The starting design is a 72-residue, three-helix minibinder that lays its first helix across a phage XkdN-like protein from bacteria.

Target: MGMLDKKALLTKEVLDKVKVDLGKGDYVYVRQMTGRERDKFEQTLIRENKNAEGGFEKALDDFRAKLAVCTVCDESGNLILTPADASTLSQSMSAARLEKIVTQAQELNKISEEDKEKIVKNSSGDQVASSPSDSVES

Starting design: GLTEEEKREARYNAIVVFVLRLFLRGVLEEKEKGGAEKLVESLRKDMEKHYNSTSDEEAKEAVRAYMDELNS

This is the structural model for those sequences.
Amino acid sequence: MGMLDKKALLTKEVLDKVKVDLGKGDYVYVRQMTGRERDKFEQTLIRENKNAEGGFEKALDDFRAKLAVCTVCDESGNLILTPADASTLSQSMSAARLEKIVTQAQELNKISEEDKEKIVKNSSGDQVASSPSDSVES
Amino acid sequence: GLTEEEKREARYNAIVVFVLRLFLRGVLEEKEKGGAEKLVESLRKDMEKHYNSTSDEEAKEAVRAYMDELNS
Repeated sequence: MGMLDKKALLTKEVLDKVKVDLGKGDYVYVRQMTGRERDKFEQTLIRENKNAEGGFEKALDDFRAKLAVCTVCDESGNLILTPADASTLSQSMSAARLEKIVTQAQELNKISEEDKEKIVKNSSGDQVASSPSDSVES
Repeated sequence: GLTEEEKREARYNAIVVFVLRLFLRGVLEEKEKGGAEKLVESLRKDMEKHYNSTSDEEAKEAVRAYMDELNS
């Protein structure tokens, strides 16, 4: 591993992808989102719900199926579902199967890891701007 | 170690923290435009509810910071 050059940076990255066993010989793949895909996923959650009373709770209810349709793919990494499929998926798939998919999707896409780490830094010291490991002795 | 129940709760709380951050960003944008008081109050109540109902210390710290940001 070394410093990437311009060509490497602009070449489409091979995203991490895992096979998810759904039982009974059934399976799908789940992958990382690109930055653009992640932004669009986030915008969709906010735009549909932020102006409605109870919108936060609806966004929570919709989260798992919406994450699934943005990450479930075939062996080549091509998405199998579209955002329009989220409602149907939440109604048709067992909770156990959806949980298996979402668990992998959360891990691959680092849901909230960066936010939690950033919050801890800010809580520890607003004036200490470098990193917690640099400023924490004990 | 965490039990399987504690792991499941941690994954759920990560979703909650993630969605709260997205809503905070959106509500703060509307607050800058004025007239977003109902959205601010609704989000504050959601944050307080989660803060009071979870024992996940990392999630509680994130929610506390979000509430502070919303009130600034």

Along helix 1, binder Ile15, Phe18, Val19 and Phe23 cover a hydrophobic stretch that includes target Phe56 and Phe63, while binder Arg11 pairs with target Glu99. Helix 2 reaches target Glu57, and helix 3 meets target Lys116 and Ile119. Every structure and outcome here is a computed prediction, untested by experiment.

## Round 1: Positions 9, 55 and 59

Q: Binder Glu9 and Ser55 have no steady target contact, and Ala59 grazes target Lys116. Does Glu9→Gln/Ser55→Lys/Ala59→Ser weaken or strengthen binding?

A: Neither; predicted binding is steady. The new residues engage the target no more than the old ones, which probably explains it. The starting design remains the running best.

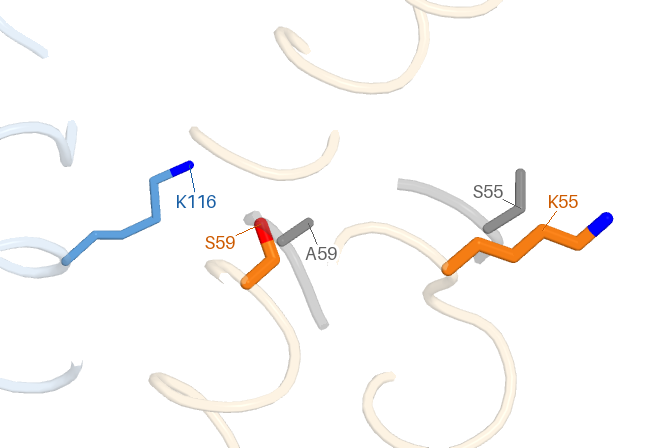
Ala59→Ser and Ser55→Lys with target Lys116, showing old side chains in gray, new ones in orange and target residues in blue. Throughout, dashed lines are the polar contacts of just the one model drawn; the text follows the consensus of the predictions, so the two can differ.

## Round 2: Positions 15, 18, 39 and 46

Q: Binder Ile15 touches target Phe63, Arg64 and Gln106, while Phe18 spans target Arg38, Phe41, Glu42, Phe63 and Ile111. Leu39 meets target Asn51, and Asp46 sits by target Phe56 and Glu57. Is Ile15→Arg/Phe18→Leu/Leu39→Glu/Asp46→His a gain or a loss?

A: A predicted gain, and the new running best. The binder shifts, giving up some salt bridges. Arg15 keeps the old contacts and hydrogen-bonds to target Gln106, despite the like charge of target Arg64. Leu18 retains target Phe63 and Ile111, and Glu39 disengages. His46 hydrogen-bonds to target Glu57, plausibly relieving repulsion between acids, though no change can be credited alone.

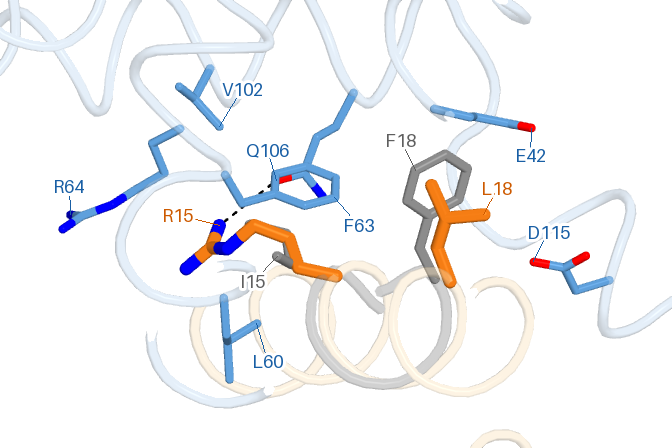
Phe18→Leu and Ile15→Arg with target Glu42, Phe63, Arg64 and Gln106.

## Round 3: Positions 11, 15, 19 and 46

Q: Binder Arg11 bonds to target Glu99, Thr103 and Gln106, Arg15 to target Gln106, and His46 to target Glu57. Val19 touches target Phe56 and Phe63. Is Arg11→Lys/Arg15→Lys/Val19→Leu/His46→Leu an upgrade?

A: No, a large predicted downgrade, with no reliable placement on the target. Lysine keeps arginine's charge but has less reach and fewer hydrogen-bonding options, which may contribute.

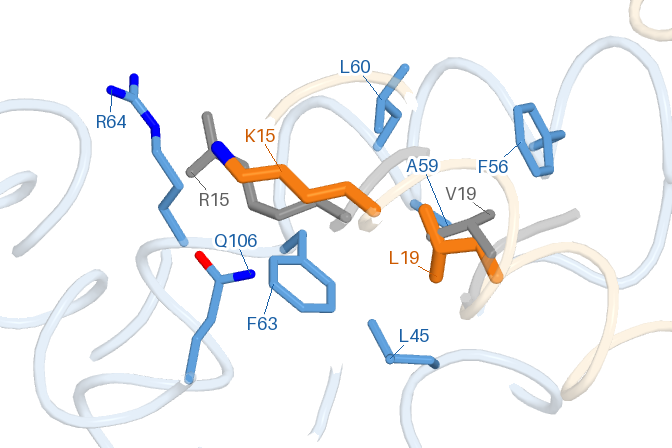
Arg15→Lys and Val19→Leu with target Phe56, Phe63, Arg64 and Gln106.

## Round 4: Positions 12, 18 and 65

Q: Binder Tyr12 rests on target Leu60, Leu18 on target Phe63 and Ile111, and Ala65 brushes target Ile119. With Tyr12→Met/Leu18→Phe/Ala65→Trp, does the binder hold on any differently?

A: Yes, its predicted hold loosens. Phe18 regains its broad packing and Trp65 reaches target Lys118 and Asn122, but Met12 disengages. The binder shifts and sheds contacts elsewhere, so the added bulk may disturb its seating.

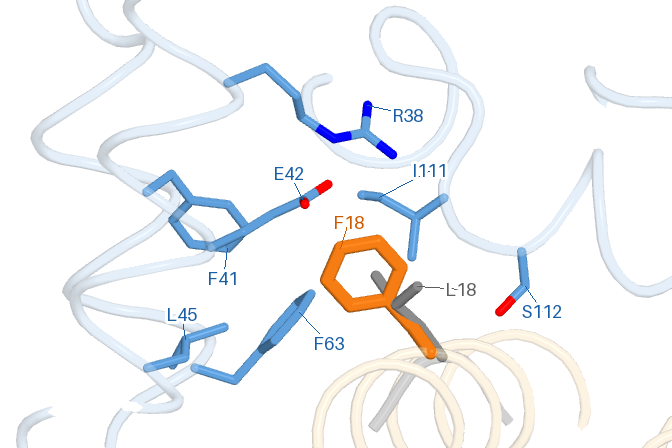
Leu18→Phe with target Arg38, Phe41, Glu42, Phe63 and Ile111.

## Round 5: Positions 15, 19 and 46

Q: Binder Arg15 and His46 hydrogen-bond to target Gln106 and Glu57 respectively, and Val19 meets target Phe56 and Phe63. How does Arg15→Ile/Val19→Ile/His46→Asn affect affinity?

A: Predicted affinity decreases. In a shifted pose, Ile19 adds target Ala59 and Leu60, but Ile15 and Asn46 make neither hydrogen bond. The extra packing apparently cannot compensate.

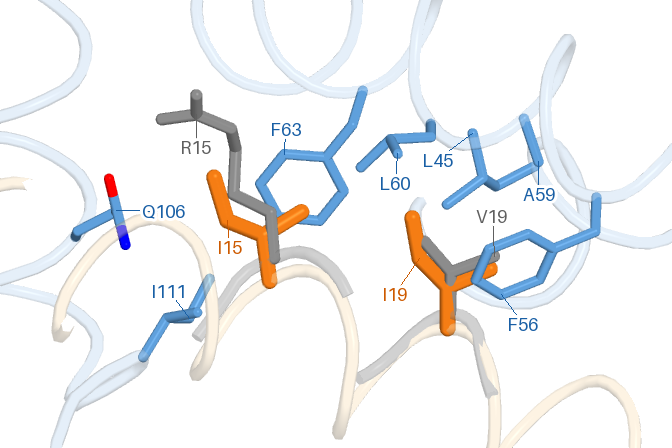
Arg15→Ile and Val19→Ile with target Phe56, Leu60, Phe63 and Gln106.

## Round 6: Positions 20, 64 and 69

Q: Binder Leu20 leans on target Phe56, while binder Arg64 and Glu69 have no steady target partner. Does Leu20→Ile/Arg64→Asp/Glu69→Gln strengthen or weaken the complex?

A: It weakens the modelled complex greatly. Ile20 still meets target Phe56 and the other two remain free, so local contacts don't explain it. The binder does shift, and its Arg21 loses a salt bridge to target Asp115.

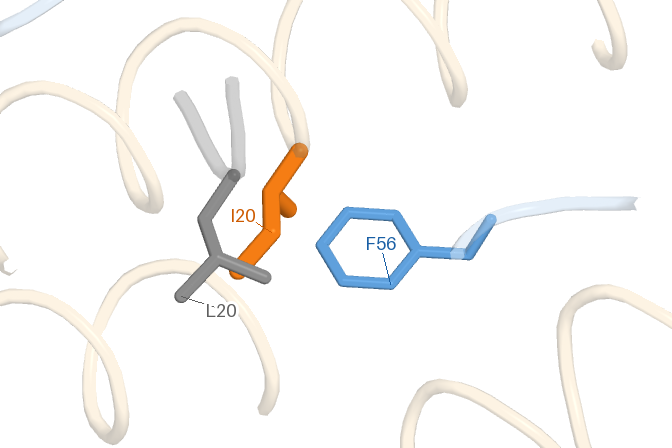
Leu20→Ile with target Phe56.

## Round 7: Positions 12, 18, 20 and 23

Q: Binder Tyr12 touches target Leu60, Leu18 touches target Phe63 and Ile111, and Leu20 and Phe23 share target Phe56. Does Tyr12→Trp/Leu18→Arg/Leu20→Arg/Phe23→Tyr weaken or strengthen binding?

A: It sharply weakens predicted binding, and no dependable pose emerges. Placing two charged arginines against hydrophobic surface is a likely cause.

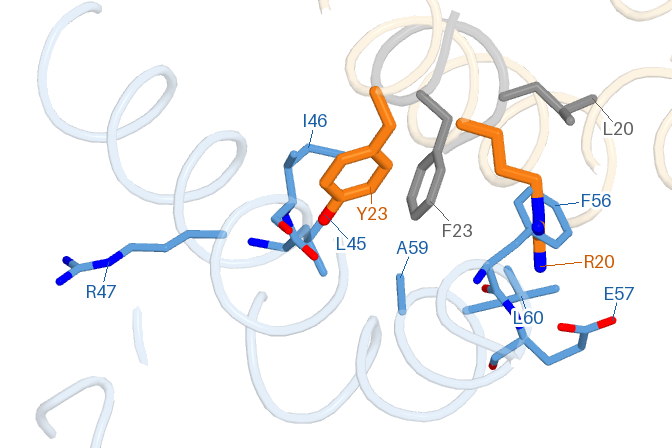
Phe23→Tyr and Leu20→Arg, overlaid on the earlier design's pose, with target Ile46, Phe56 and Leu60.

## Round 8: Positions 19, 42 and 61

Q: Binder Val19 contacts target Phe56 and Phe63, while Ser42 and Glu61 make no lasting contact. Is Val19→Thr/Ser42→Ala/Glu61→Ala a gain or a loss?

A: A predicted gain, and all three changes join the running best. Thr19 keeps only target Phe56, Ala42 settles against target Ala52 and Glu53, and Ala61 meets target Ile119. Small, helix-friendly alanines may let the flanking helices sit closer, though their effect isn't isolated.

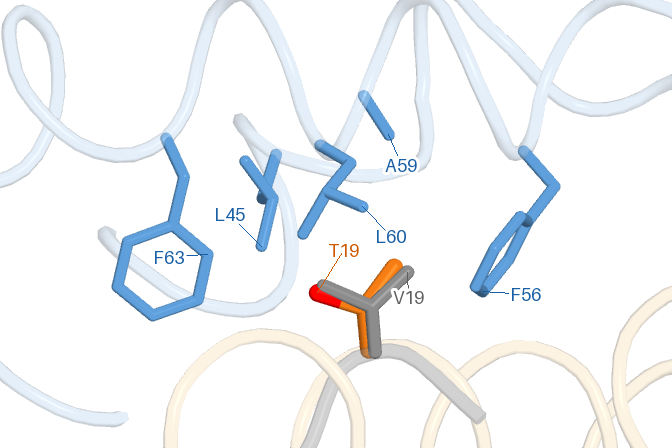
Val19→Thr with target Phe56, Ala59, Leu60 and Phe63.

## Round 9: Positions 11, 14, 23 and 39

Q: Binder Arg11 pairs with target Glu99, Ala14 touches target Ile111, and Glu39 grazes target Ala52. Phe23 nestles among target Ile46, Asn49, Ala52, Gly55, Phe56 and Ala59. Is Arg11→Ser/Ala14→Ser/Phe23→Trp/Glu39→Asn an upgrade?

A: No, a steep predicted downgrade. Both serines make hydrogen bonds, but position 11 loses its salt bridge and Asn39 has no steady partner. Trp23 keeps only target Phe56, suggesting it is too big for that niche.

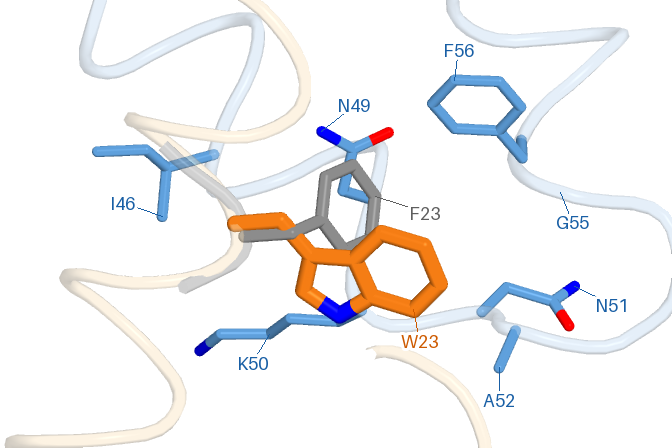
Phe23→Trp with target Ile46, Asn49, Ala52, Gly55 and Phe56.

## Round 10: Positions 11, 18, 21 and 61

Q: Binder Arg11 and Arg21 form salt bridges with target Glu99 and Asp115 respectively. Leu18 meets target Phe63 and Ile111, and Ala61 meets target Ile119. Does Arg11→Lys/Leu18→Trp/Arg21→Asp/Ala61→Leu alter the binder's hold?

A: Yes, it is predicted to hold far less well. The pose moves, Lys11 switches to target Glu107, and Asp21 and Leu61 disengage. Trp18 covers more surface, but that seemingly cannot replace the original charge pairs.

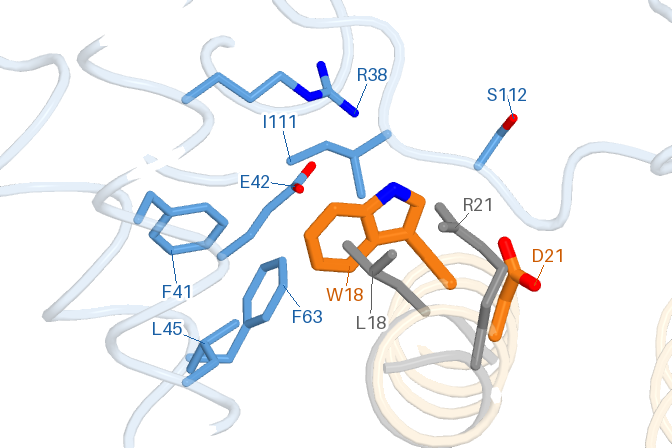
Leu18→Trp and Arg21→Asp with target Arg38, Phe41, Glu42 and Phe63.

## Round 11: Positions 23, 39, 43 and 50

Q: Binder Phe23 and His50 both contact target Phe56, while Glu39 and Leu43 skim target Ala52. What does Phe23→Gln/Glu39→Phe/Leu43→Phe/His50→Pro do to affinity?

A: Computed affinity falls steeply, leaving the binder's position uncertain. Gln23 removes a well-surrounded aromatic ring, and proline may disrupt helix 2.

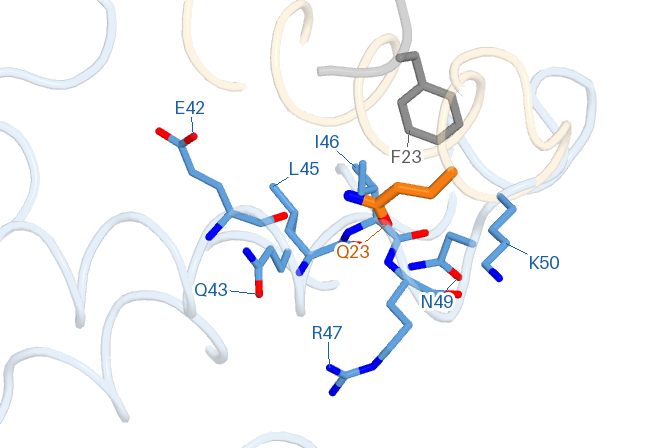
Phe23→Gln, overlaid on the earlier design's pose, with target Leu45, Ile46 and Asn49.

## Round 12: Positions 11, 23 and 43

Q: Binder Arg11 pairs with target Glu99, Phe23 fills the niche by target Gly55, and Leu43 skims target Ala52. Does Arg11→Leu/Phe23→Tyr/Leu43→Trp strengthen or weaken the complex?

A: It weakens the predicted complex severely, with no trustworthy pose to inspect. Leucine cannot form a salt bridge, and the two larger side chains may crowd the interface.

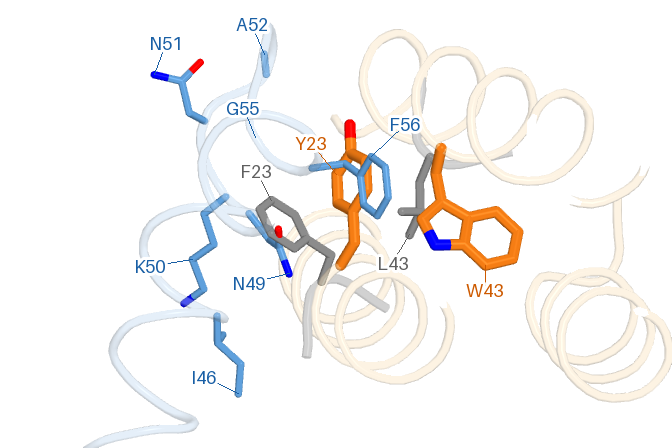
Phe23→Tyr and Leu43→Trp with target Ile46, Ala52, Gly55 and Phe56.

## Round 13: Positions 15, 43 and 61

Q: Binder Arg15 lies against target Phe63, Arg64 and Gln106, Leu43 brushes target Ala52, and Ala61 touches target Ile119. Does Arg15→His/Leu43→Gln/Ala61→Leu weaken or strengthen binding?

A: Predicted binding weakens greatly, and the binder cannot be placed reliably. Histidine may be too short to reproduce arginine's packing and hydrogen bond together.

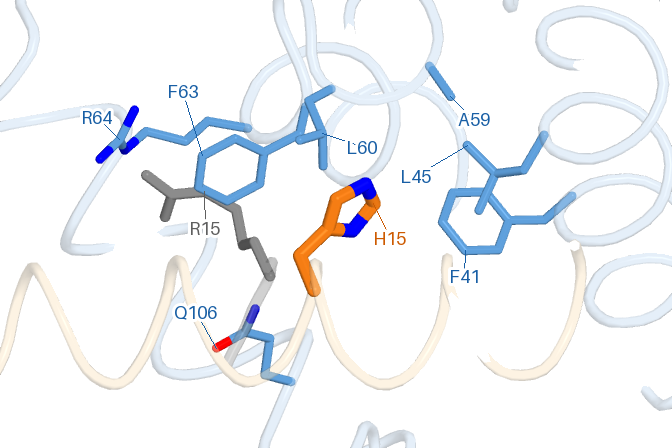
Arg15→His with target Leu60, Phe63, Arg64 and Gln106.

## Round 14: Positions 15, 17, 21 and 58

Q: Binder Arg15 bonds to target Gln106, and Val17 touches target Ser112 and Asp115. Arg21 and Glu58 pair with target Asp115 and Lys116 respectively. Is Arg15→Trp/Val17→Ala/Arg21→Tyr/Glu58→Gly a gain or a loss?

A: A large predicted loss. As the binder shifts, Trp15 finds target Phe41, Phe63, Leu67 and Ile111, and Tyr21 finds target Ile119. Ala17 and Gly58 lose contact, and the two missing salt bridges probably outweigh the new packing.

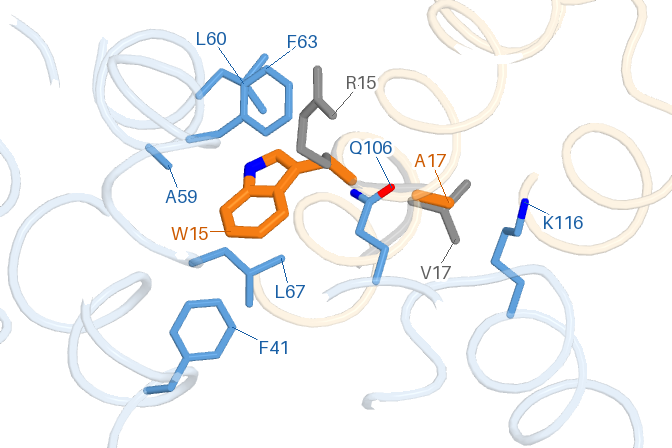
Arg15→Trp and Val17→Ala with target Phe41, Phe63, Leu67 and Gln106.

## Round 15: Positions 11, 18, 22 and 62

Q: Binder Arg11 pairs with target Glu99, and Leu18 meets target Phe63 and Ile111. Leu22 rests on target Glu42 and Ile46, and Ala62 grazes target Asp115 and Ile119. Is Arg11→Gln/Leu18→Tyr/Leu22→Asp/Ala62→Gln an upgrade?

A: No, a major predicted downgrade. Gln62 settles on target Ile119, but Gln11 lacks the salt bridge, Tyr18 loses target Ile111, and Asp22 loses target Glu42. Thinner contact along helix 1 is the likely problem.

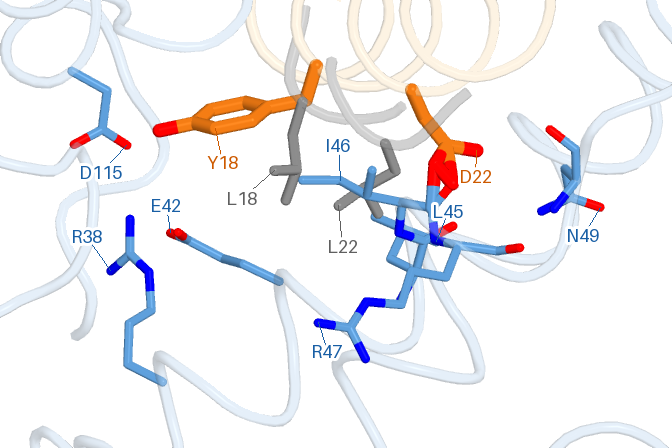
Leu18→Tyr and Leu22→Asp with target Arg38, Glu42, Leu45 and Ile46.

## Round 16: Positions 15, 22 and 58

Q: Binder Arg15 contacts target Phe63, Arg64 and Gln106, Leu22 covers target Glu42 and Ile46, and Glu58 pairs with target Lys116. With Arg15→Gln/Leu22→Ala/Glu58→Ala, does the binder hold on differently?

A: Yes, its predicted hold is much weaker. Gln15 still hydrogen-bonds to target Gln106, but loses target Arg64. Ala22 keeps only target Ile46, and Ala58 cannot form a salt bridge. New salt bridges appear elsewhere, so lost contacts are at most a partial explanation.

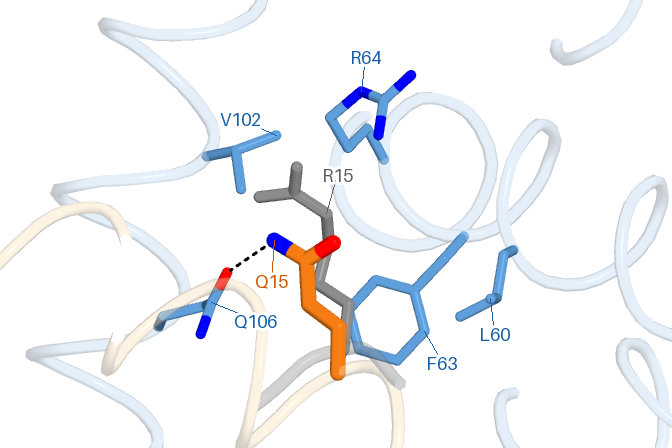
Arg15→Gln with target Phe63, Arg64 and Gln106.

## The overall best

The round 8 design finishes on top, carrying Ile15→Arg/Phe18→Leu/Leu39→Glu/Asp46→His and Val19→Thr/Ser42→Ala/Glu61→Ala. It is predicted to bind better than the start, with a confidently modelled interface.

Final design: GLTEEEKREARYNARVVLTLRLFLRGVLEEKEKGGAEKEVEALRKHMEKHYNSTSDEEAKAAVRAYMDELNS

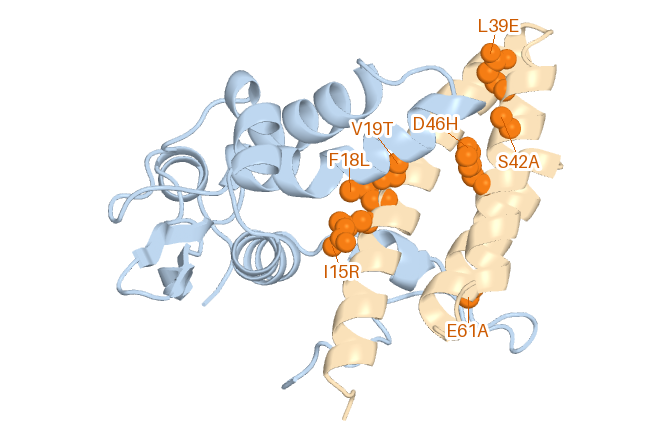
The final complex, with the target pale blue, the binder pale orange and side chains that differ from the start as orange spheres.

## What this target wants

Because the changes come in groups, preferences at single positions are inferences. The predictions favor a first helix with moderately sized hydrophobic residues: Leu18 against target Phe63 and Ile111, Leu20 against target Phe56, Leu22 against target Ile46, and Phe23 in the niche beside target Gly55. A compact threonine suits position 19.

Around that core, they favor long polar side chains: Arg11 for target Glu99, Arg15 for target Gln106, Arg21 for target Asp115, and Glu58 for target Lys116. The flanking helices do best with histidine at 46, beside target Glu57, and alanines at 42 and 61.

They disfavor replacing those arginines or Phe23, putting charges on the hydrophobic face, and adding bulk at 18, 19 or 61. Larger side chains can touch more of this target while the design's predicted binding gets worse.